The starting design is a 74-residue, two-helix minibinder modelled against high mobility group protein 20A.

Target sequence: LQKEPDTKERSVFDIPIFTEEFLNHSKAREAELRQLRKSNMEFEERNAALQKHVESMRTAVEKLEVDVIHERGRNTVLQQHLETLRQALASSFAGVPLPGSGEIPTLDTIDSYMNRLHNLILANPQENETLIATVREVVNHLER

Starting binder sequence: SSDDDVVTAILLAIARFILQLRRDQKELRRLEKKLNPEEREEAKREFREAFEASFDALHAFLREIVREEIERRR

Backbone model:
């Protein structure tokens, strides 16, 4: 009966690239690389989505800028009509501050306008056809 | 909506009143041509009363516009 003690030397098989420690380190590095690639792809997807959102907002801003230019042009025309009306009415209110000085009139200011207008109508019922035609035309434009 | 809206409402209300007054004055002159002196004076009196009522209504309306805006700004 033969019994052999199980004794072996492993020095010839201790190649650094095949050690258990090296293989575990390599697996850990591969796992880290896969996680980083996954994270990088998620960032790229988020970045692409953000870029798409930015382009959508840029398009909306461009439309709003065009709309603002159009509304400013319309507002300029309306302000010109209001100034024409103010000028036409000023001949009826000689020396009284006109509405549209950039401030809301007080109740005292309204009372002053109305008292002066009342006196002017009663004191001089003379009709100014040019004033009336101007007022009519501006009112028609403002009510369109 | 701001100050420009209030000023626009005031100017338009005054302008509309002036235009209506002009129309009513023209109509009164047209009627006076067909009336005897007594009827003419009565028509003038009725016109004056209607004018004063309408003017007072405009004045009250403008005061209300201003009062409402003052309250809105509190």
């Amino acid at each position: 009966l033969q019994k052999e003690p199980d004794t072996k030397e492993r020095s010839v098989f201790d190649i650094p690239i095949f050690t258990e420690e090296f293989l575990n380190h390599s697996k850990a590095r591969e796992a880290e690389l896969r996680q980083l690639r996954k994270s990088n792809m998620e960032f790229e997807e988020r970045n692409a989505a953000l870029q798409k959102h930015v382009e959508s907002m840029r398009t909306a801003v461009e439309k709003l800028e065009v709309d603002v230019i159009h509304e400013r042009g319309r507002n300029t025309v309306l302000q010109q009509h209001l100034e024409t009306l103010r000028q036409a009415l000023a001949s009826s209110f000689a020396g009284v501050p006109l509405p549209g000085s950039g401030e809301i009139p007080t109740l005292d200011t309204i009372d002053s306008y109305m008292n002066r207008l009342h006196n002017l109508i009663l004191a001089n019922p003379q009709e100014n056809e040019t004033l009336i035609a101007t007022v009519r035309e501006v009112v028609n434009h403002l009510e369109r | 909506s701001s100050d420009d809206d209030v000023v626009t409402a005031i100017l338009l209300a005054i302008a509309r009143f002036i235009l209506q007054l002009r129309r009513d004055q023209k109509e009164l002159r047209r009627l006076e041509k067909k009336l005897n002196p007594e009827e003419r004076e009565e028509a003038k009196r009725e016109f004056r009363e209607a004018f004063e009522a309408s003017f007072d209504a405009l004045h009250a309306f403008l005061r209300e516009i201003v009062r409402e805006e003052i309250e809105r700004r509190r």

Residues numbered up to 74 below belong to the binder, and all higher numbers to the target. The first helix lays mostly nonpolar side chains against target Leu82, Leu85, Leu89, Val135 and Val139. The second covers the stretch from Leu107 to Leu122, and both ends of the binder meet a target loop around Ile104.

All structures and binding outcomes here are computed, not measured. Each variant is made from and compared with the reference, the best design so far, and its mutations are dropped unless it becomes the new reference.

Variant 1 has lysine in place of Leu19, leucine in place of Arg29 and isoleucine in place of Arg63. Leu19 rests against Val135, Arg136 and Val139, Arg29 has no stable contact, and Arg63 touches Leu107 and forms a salt bridge with Asp111. With these mutations, the target is predicted to find the binder a much looser partner. No reliable complex emerges. A charge beside two valines and Arg136, and the loss of a salt bridge, are both plausible causes.

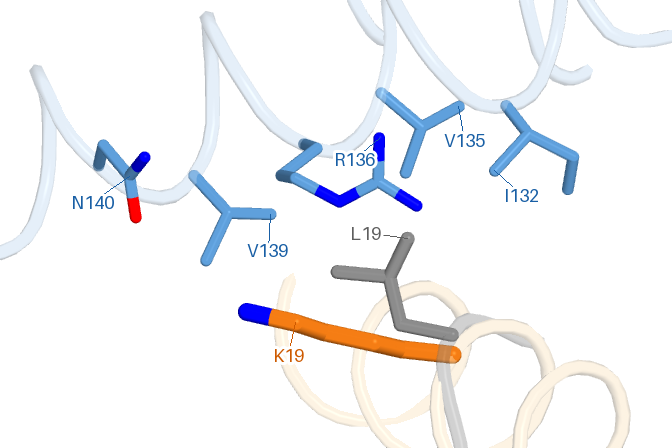
Lysine in place of Leu19, overlaid on the reference pose near Val135, Arg136 and Val139, with the old side chain gray, the new one orange and target residues blue. Here and below, any dashes link polar atoms that lie close in one sampled model; the text follows the consensus of the predictions, so the two can differ.

Variant 2 has methionine in place of Ile18, which only grazes Leu89 and Ile132, and histidine in place of Leu21, which lies against Ile121. The pair makes predicted binding stronger, and this variant becomes the reference. Met18 reaches Leu117, Leu131, Ile132 and Val135, while His21 keeps the Ile121 contact. The longer, flexible methionine probably fills a nonpolar hollow better, although the two mutations are not tested separately.

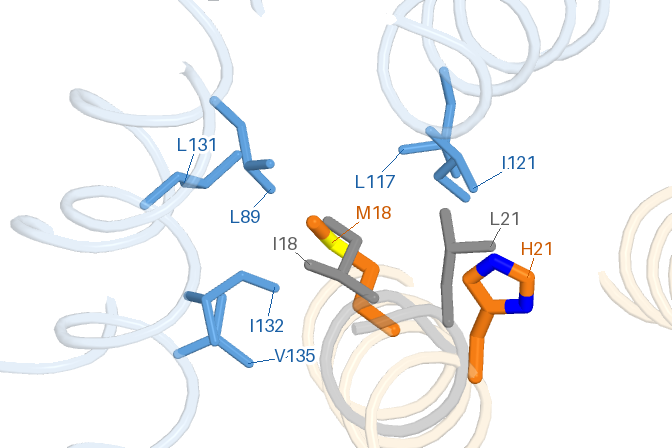
Methionine in place of Ile18 and histidine in place of Leu21, with Leu117, Ile121, Leu131 and Ile132.

Variant 3 has alanine in place of Asp3, phenylalanine in place of Leu62 and glutamine in place of Arg73. In the reference, Asp3 has no lasting contact, Leu62 meets Met114, and Arg73 touches Ile104 and hydrogen-bonds to the Gly102 backbone. What follows for predicted binding is enhancement, so this becomes the reference, retaining Met18 and His21. Ala3 settles against Ile104, Phe62 stays on Met114, and Gln73 largely leaves the loop, where Asp4 now bonds to Gly102. A better-seated loop or fuller coverage of Met114 could explain the gain.

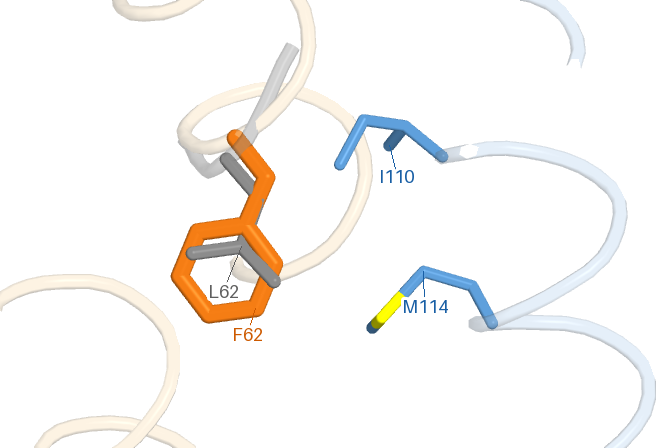
Phenylalanine in place of Leu62, beside Ile110 and Met114.

Variant 4 has leucine in place of Ile10, lysine in place of Arg63 and glutamate in place of Arg67. Ile10 contacts Leu98, Arg63 pairs with Asp111, and Arg67 skims Leu107. The target is expected to hold this binder more loosely. Lys63 preserves the salt bridge and Glu67 touches Leu107, but Leu10 loses Leu98. That lost packing may matter, as may the added negative charge on the helix facing Asp111.

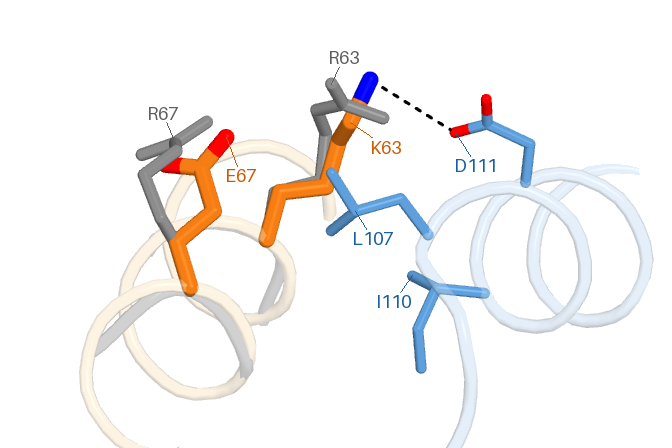
Lysine in place of Arg63 and glutamate in place of Arg67, near Leu107 and Asp111.

Variant 5 has aspartate in place of Leu12, which touches Leu82 and Leu142, and threonine in place of Arg63, the partner of Asp111. These mutations make computed binding far weaker, and the binder cannot be placed with confidence. A carboxylate between leucines would be costly to strip of water, and threonine cannot form the salt bridge.

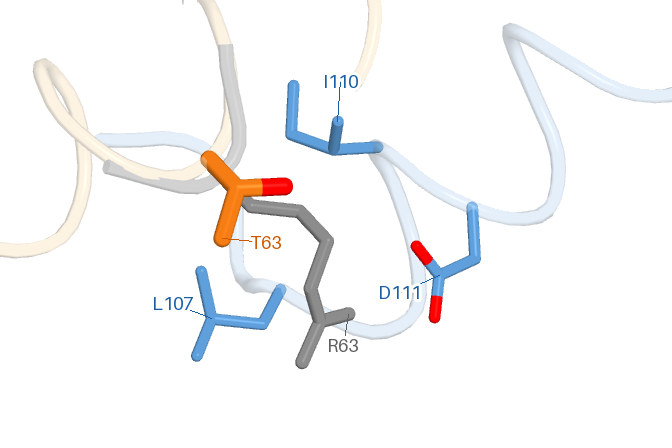
Threonine in place of Arg63, near Leu107 and Asp111.

Variant 6 has phenylalanine in place of Leu19, on the Val135 and Val139 patch, and histidine in place of Glu52, which hydrogen-bonds to His118. The predicted result is severe impairment. Phe19 keeps Arg136 and Val139 but loses Val135, and His52 makes no hydrogen bond to His118. Binder Leu11 also slips from Arg86 and Leu98, suggesting that the rigid ring may disturb how the first helix sits.

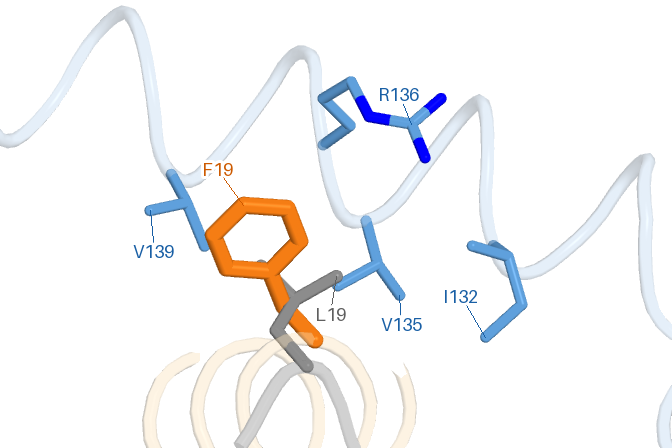
Phenylalanine in place of Leu19, with Val135, Arg136 and Val139.

Variant 7 has lysine in place of Arg16, asparagine in place of Phe51 and tyrosine in place of Val66. Arg16 pairs with Glu143, Phe51 covers His118, Ile121 and Leu122, and Val66 nestles among Ile104, Pro105, Leu107 and Ile110. The target is predicted to find this a far looser partner. Lys16 keeps the salt bridge, while Asn51 trades broad packing for a hydrogen bond to His118. Tyr66 bonds to the Pro97 and Leu98 backbone but gives up Ile104 and Leu107. The new polar bonds apparently cannot repay the lost nonpolar fit.

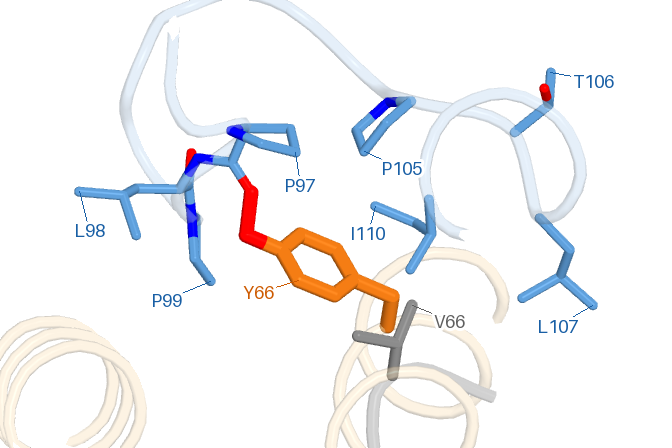
Tyrosine in place of Val66, with Pro97, Leu98, Pro105 and Ile110.

Variant 8 has tryptophan in place of Phe55, which spans Met114, Leu117 and His118, and phenylalanine in place of Leu58, another neighbor of Met114. The two mutations make modelled binding much weaker. Trp55 adds Ile121, but Phe58 hardly reaches Met114, and Glu52 loses its packing against His118. Two enlarged side chains a turn apart probably crowd this surface.

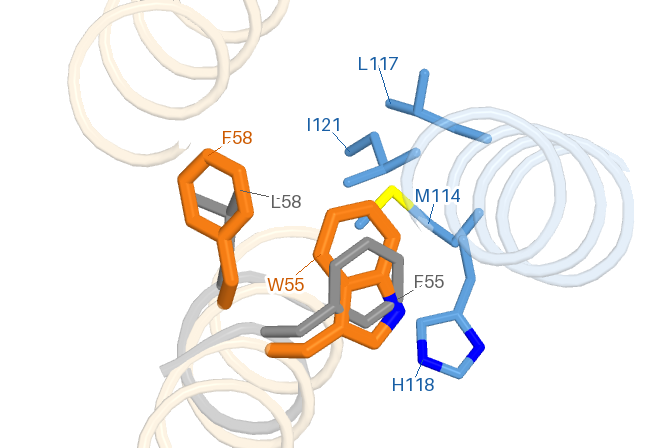
Tryptophan in place of Phe55 and phenylalanine in place of Leu58, along Met114, Leu117, His118 and Ile121.

Variant 9 has methionine in place of Val7, which contacts Leu98, and isoleucine in place of Phe55, from the Met114 to His118 patch. The computed effect on binding is impairment. Met7 shifts to Pro99 and Pro105, Ile55 retains only His118, and Leu11 also loses Leu98. The branched isoleucine seems unable to cover the area that the ring does.

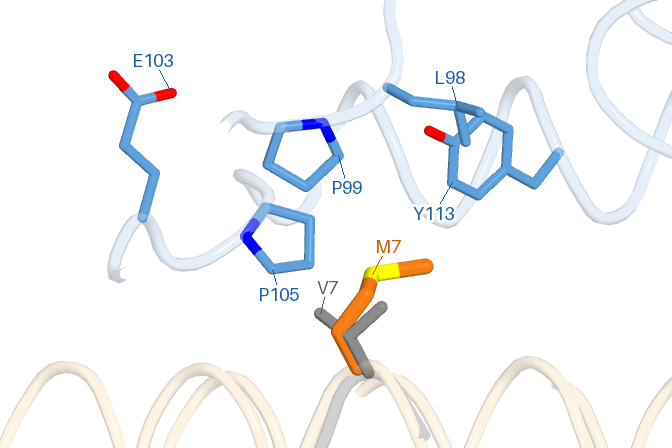
Methionine in place of Val7, beside Leu98, Pro99 and Pro105.

Variant 10 has lysine in place of Leu11, phenylalanine in place of Arg48 and arginine in place of Ile70. The original residues touch, respectively, Arg86 and Leu98, Leu122, and Ile104. The target is expected to grip this binder far more loosely, and no dependable arrangement is found. Lys11 and Arg70 would both bring charge to nonpolar contacts, and Lys11 may also repel Arg86.

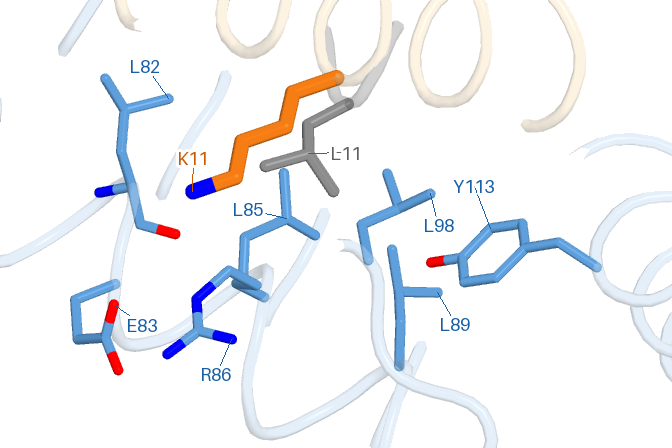
Lysine in place of Leu11, overlaid on the reference pose near Arg86, Leu89 and Leu98.

Variant 11 has glutamate in place of Asp4, alanine in place of Ile14 and isoleucine in place of Met18. Asp4 holds Ser101 and Gly102, Ile14 meets Leu89, Tyr113 and Leu117, and Met18 reaches Leu89, Leu117, Leu131 and Ile132 in this reference. The mutations make predicted binding weaker. Glu4 leaves the loop, Ala14 keeps only Tyr113, and Ile18 touches Leu117 and Ile121. Neither shorter side chain reaches Leu89, so the center of the interface is probably underfilled.

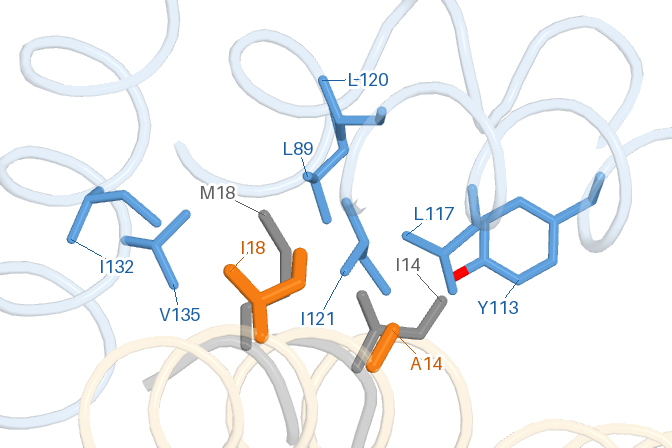
Isoleucine in place of Met18 and alanine in place of Ile14, with Leu89, Tyr113, Leu117 and Ile121.

Variant 12 has proline in place of Leu11, which lies against Arg86 and Leu98, and leucine in place of Phe55, which covers Met114, Leu117 and His118. A large impairment of binding is predicted. Both replacements keep those partners, and Pro11 adds Leu85, so their own contacts do not explain the drop. Proline lacks the backbone NH needed within a helix and may distort it.

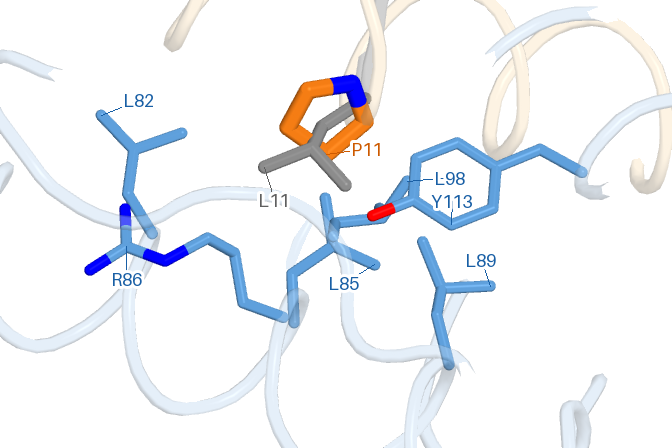
Proline in place of Leu11, with Leu85, Arg86 and Leu98.

Variant 13 has isoleucine in place of Leu12, phenylalanine in place of Ile14 and arginine in place of Glu52. Leu12 bridges Leu82 and Leu142, Ile14 sits among Leu89, Tyr113 and Leu117, and Glu52 bonds to His118. In the model, the target finds this a much looser partner. Ile12 loses Leu82, Phe14 exchanges Leu89 for Met114, and Arg52 finds no steady partner. Poorer shape matching and the missing hydrogen bond may both contribute.

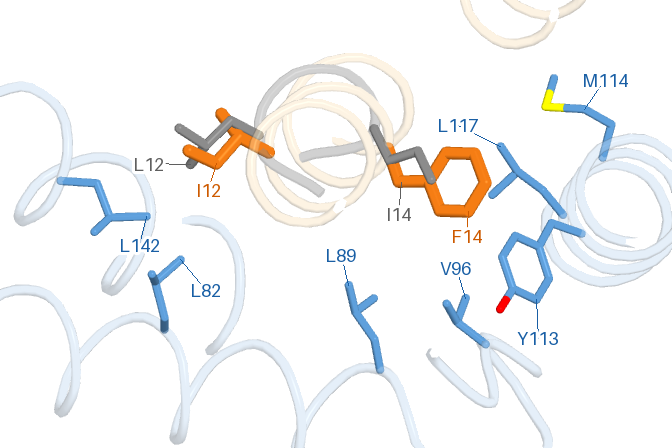
Phenylalanine in place of Ile14 and isoleucine in place of Leu12, with Leu82, Leu89, Met114 and Leu142.

Variant 14 has alanine in place of Asp4, which bonds to the Gly102 backbone, and leucine in place of Ile14, which touches Leu89, Tyr113 and Leu117. The pair makes expected binding far weaker. Ala4 cannot supply the side-chain hydrogen bond, and Leu14 keeps only Leu117. Since leucine and isoleucine are the same size, branching appears to matter at position 14, though the lost loop bond may share the blame.

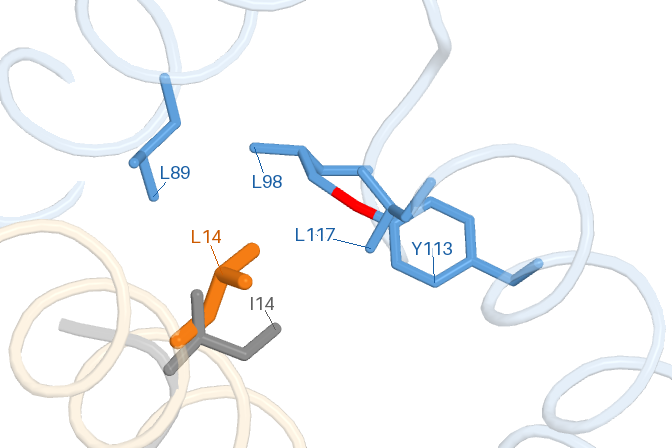
Leucine in place of Ile14, with Leu89, Tyr113 and Leu117.

Variant 15 has tyrosine in place of Ile14, from the same nonpolar cluster, and histidine in place of Arg22. Arg22 pairs with Glu129, bonds to the Pro125 backbone and touches Ile132. What follows for modelled binding is impairment. Tyr14 keeps Leu89 and Leu117 and swaps Tyr113 for Phe93. His22 retains Ile132 but offers Glu129 only a hydrogen bond, a likely weaker substitute for the salt bridge.

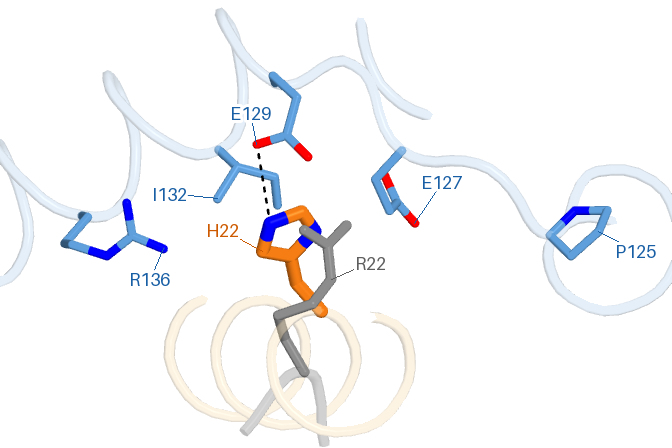
Histidine in place of Arg22, with Pro125, Glu129 and Ile132.

Variant 16 has glutamine in place of both Arg48, which leans on Leu122, and Phe62, which leans on Met114. The target is predicted to find the binder a looser partner. Both glutamines make only glancing contact. A polar amide is presumably a poor cover for these nonpolar residues, compared with a ring or the long aliphatic stem of arginine.

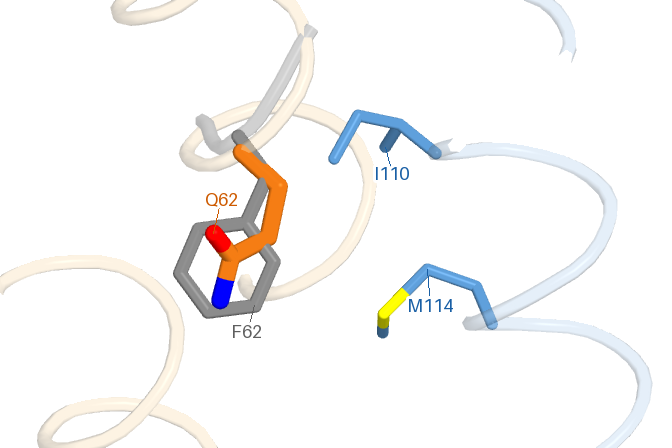
Glutamine in place of Phe62, beside Ile110 and Met114.

Variant 17 has lysine in place of Arg16, the partner of Glu143, and tryptophan in place of both Val66 and Glu69, which each touch Ile104. These mutations make computed binding much weaker. Lys16 keeps the salt bridge and Trp69 keeps Ile104, while Trp66 loses Ile104 and bonds to the Pro105 backbone. As in variant 7, Asp4 lets go of the loop, suggesting that bulk at position 66 displaces it. Both variants also carry Lys16, so its contribution cannot be excluded.

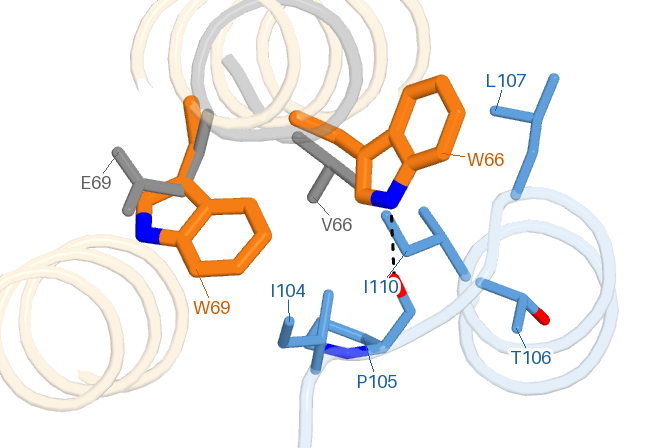
Tryptophan in place of Val66 and Glu69, with Ile104, Pro105, Leu107 and Ile110.

Variant 18 has isoleucine in place of Val7, which contacts Leu98, and phenylalanine in place of Gln25, which only brushes Pro125. The predicted consequence is impaired binding. Phe25 gains a firmer contact with Pro125, but Ile7 moves from Leu98 to Pro105. Methionine at this position also loses Leu98, so the site may favor the smaller valine.

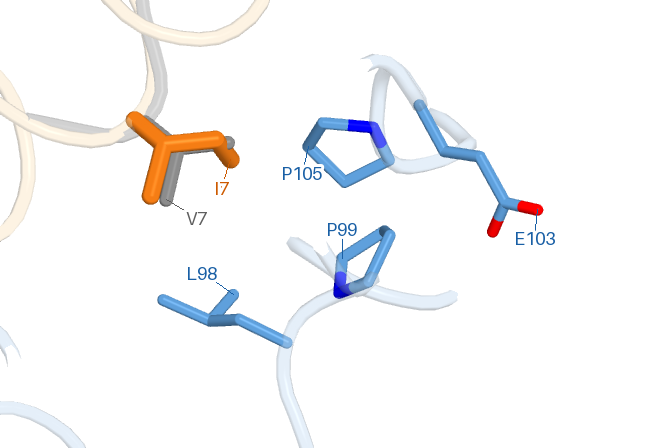
Isoleucine in place of Val7, beside Leu98 and Pro105.

Variant 19 has isoleucine in place of Met18, valine in place of Leu19 and glutamine in place of Lys26. Met18 extends to Leu89, Leu117, Leu131 and Ile132, Leu19 covers Val135, Arg136 and Val139, and Lys26 lies near the like charge of Arg136. The target is expected to find this a looser partner. Val19 keeps the same neighbors and Gln26 removes the charge conflict, but Ile18 touches only Leu117 and Val135. Reduced filling at position 18 is a likely cause, consistent with variants 2 and 11.

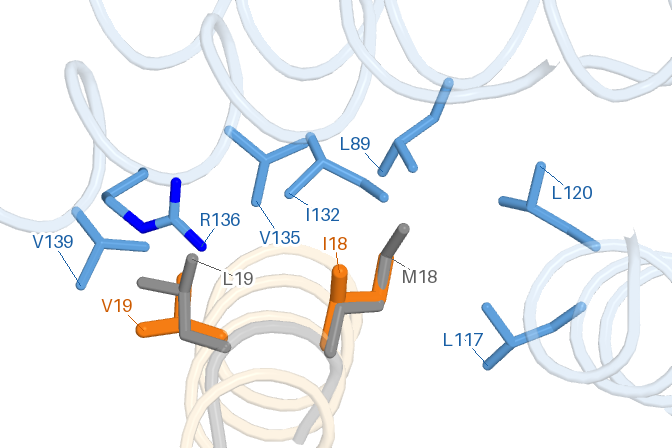
Isoleucine in place of Met18 and valine in place of Leu19, with Leu117, Ile132, Val135 and Val139.

The best design overall is variant 3, which differs from the start by Ala3, Met18, His21, Phe62 and Gln73. Its predicted binding is far better than that of the starting design, and its interface is modelled with confidence.

Final binder sequence: SSADDVVTAILLAIARFMLQHRRDQKELRRLEKKLNPEEREEAKREFREAFEASFDALHAFFREIVREEIERQR

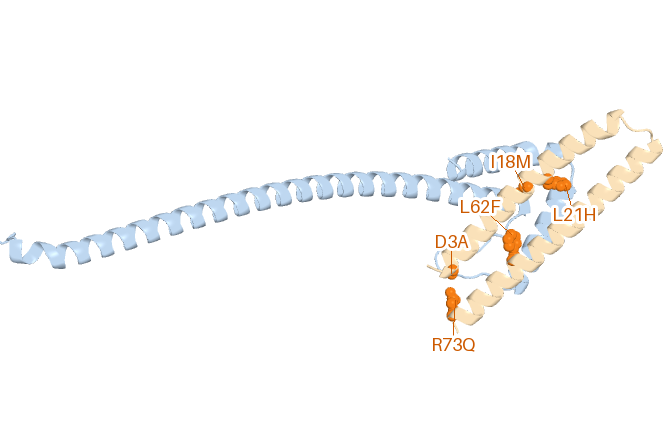
The final complex, with the target pale blue, the binder pale orange and the side chains that differ from the start as orange spheres.

For this target, the predictions favor a closely fitted nonpolar core, although the mutations come in groups and preferences at single positions remain inferences. On the binder's first helix, they favor a long, flexible methionine at 18, isoleucine at 14, and leucines at 11, 12 and 19. On the second, they favor phenylalanines at 51, 55 and 62, with leucine at 58, over the target surface from Met114 to Leu122. Compact valines at 7 and 66 suit the target loop.

Around this core, the favored polar links join binder Asp4 to the Gly102 backbone, Arg16 to Glu143, Arg22 to Glu129, Glu52 to His118 and Arg63 to Asp111. The predictions argue against charged or polar groups at the nonpolar positions, proline within the first helix, and added bulk where the fit is already close, even when the larger side chain reaches more of the target.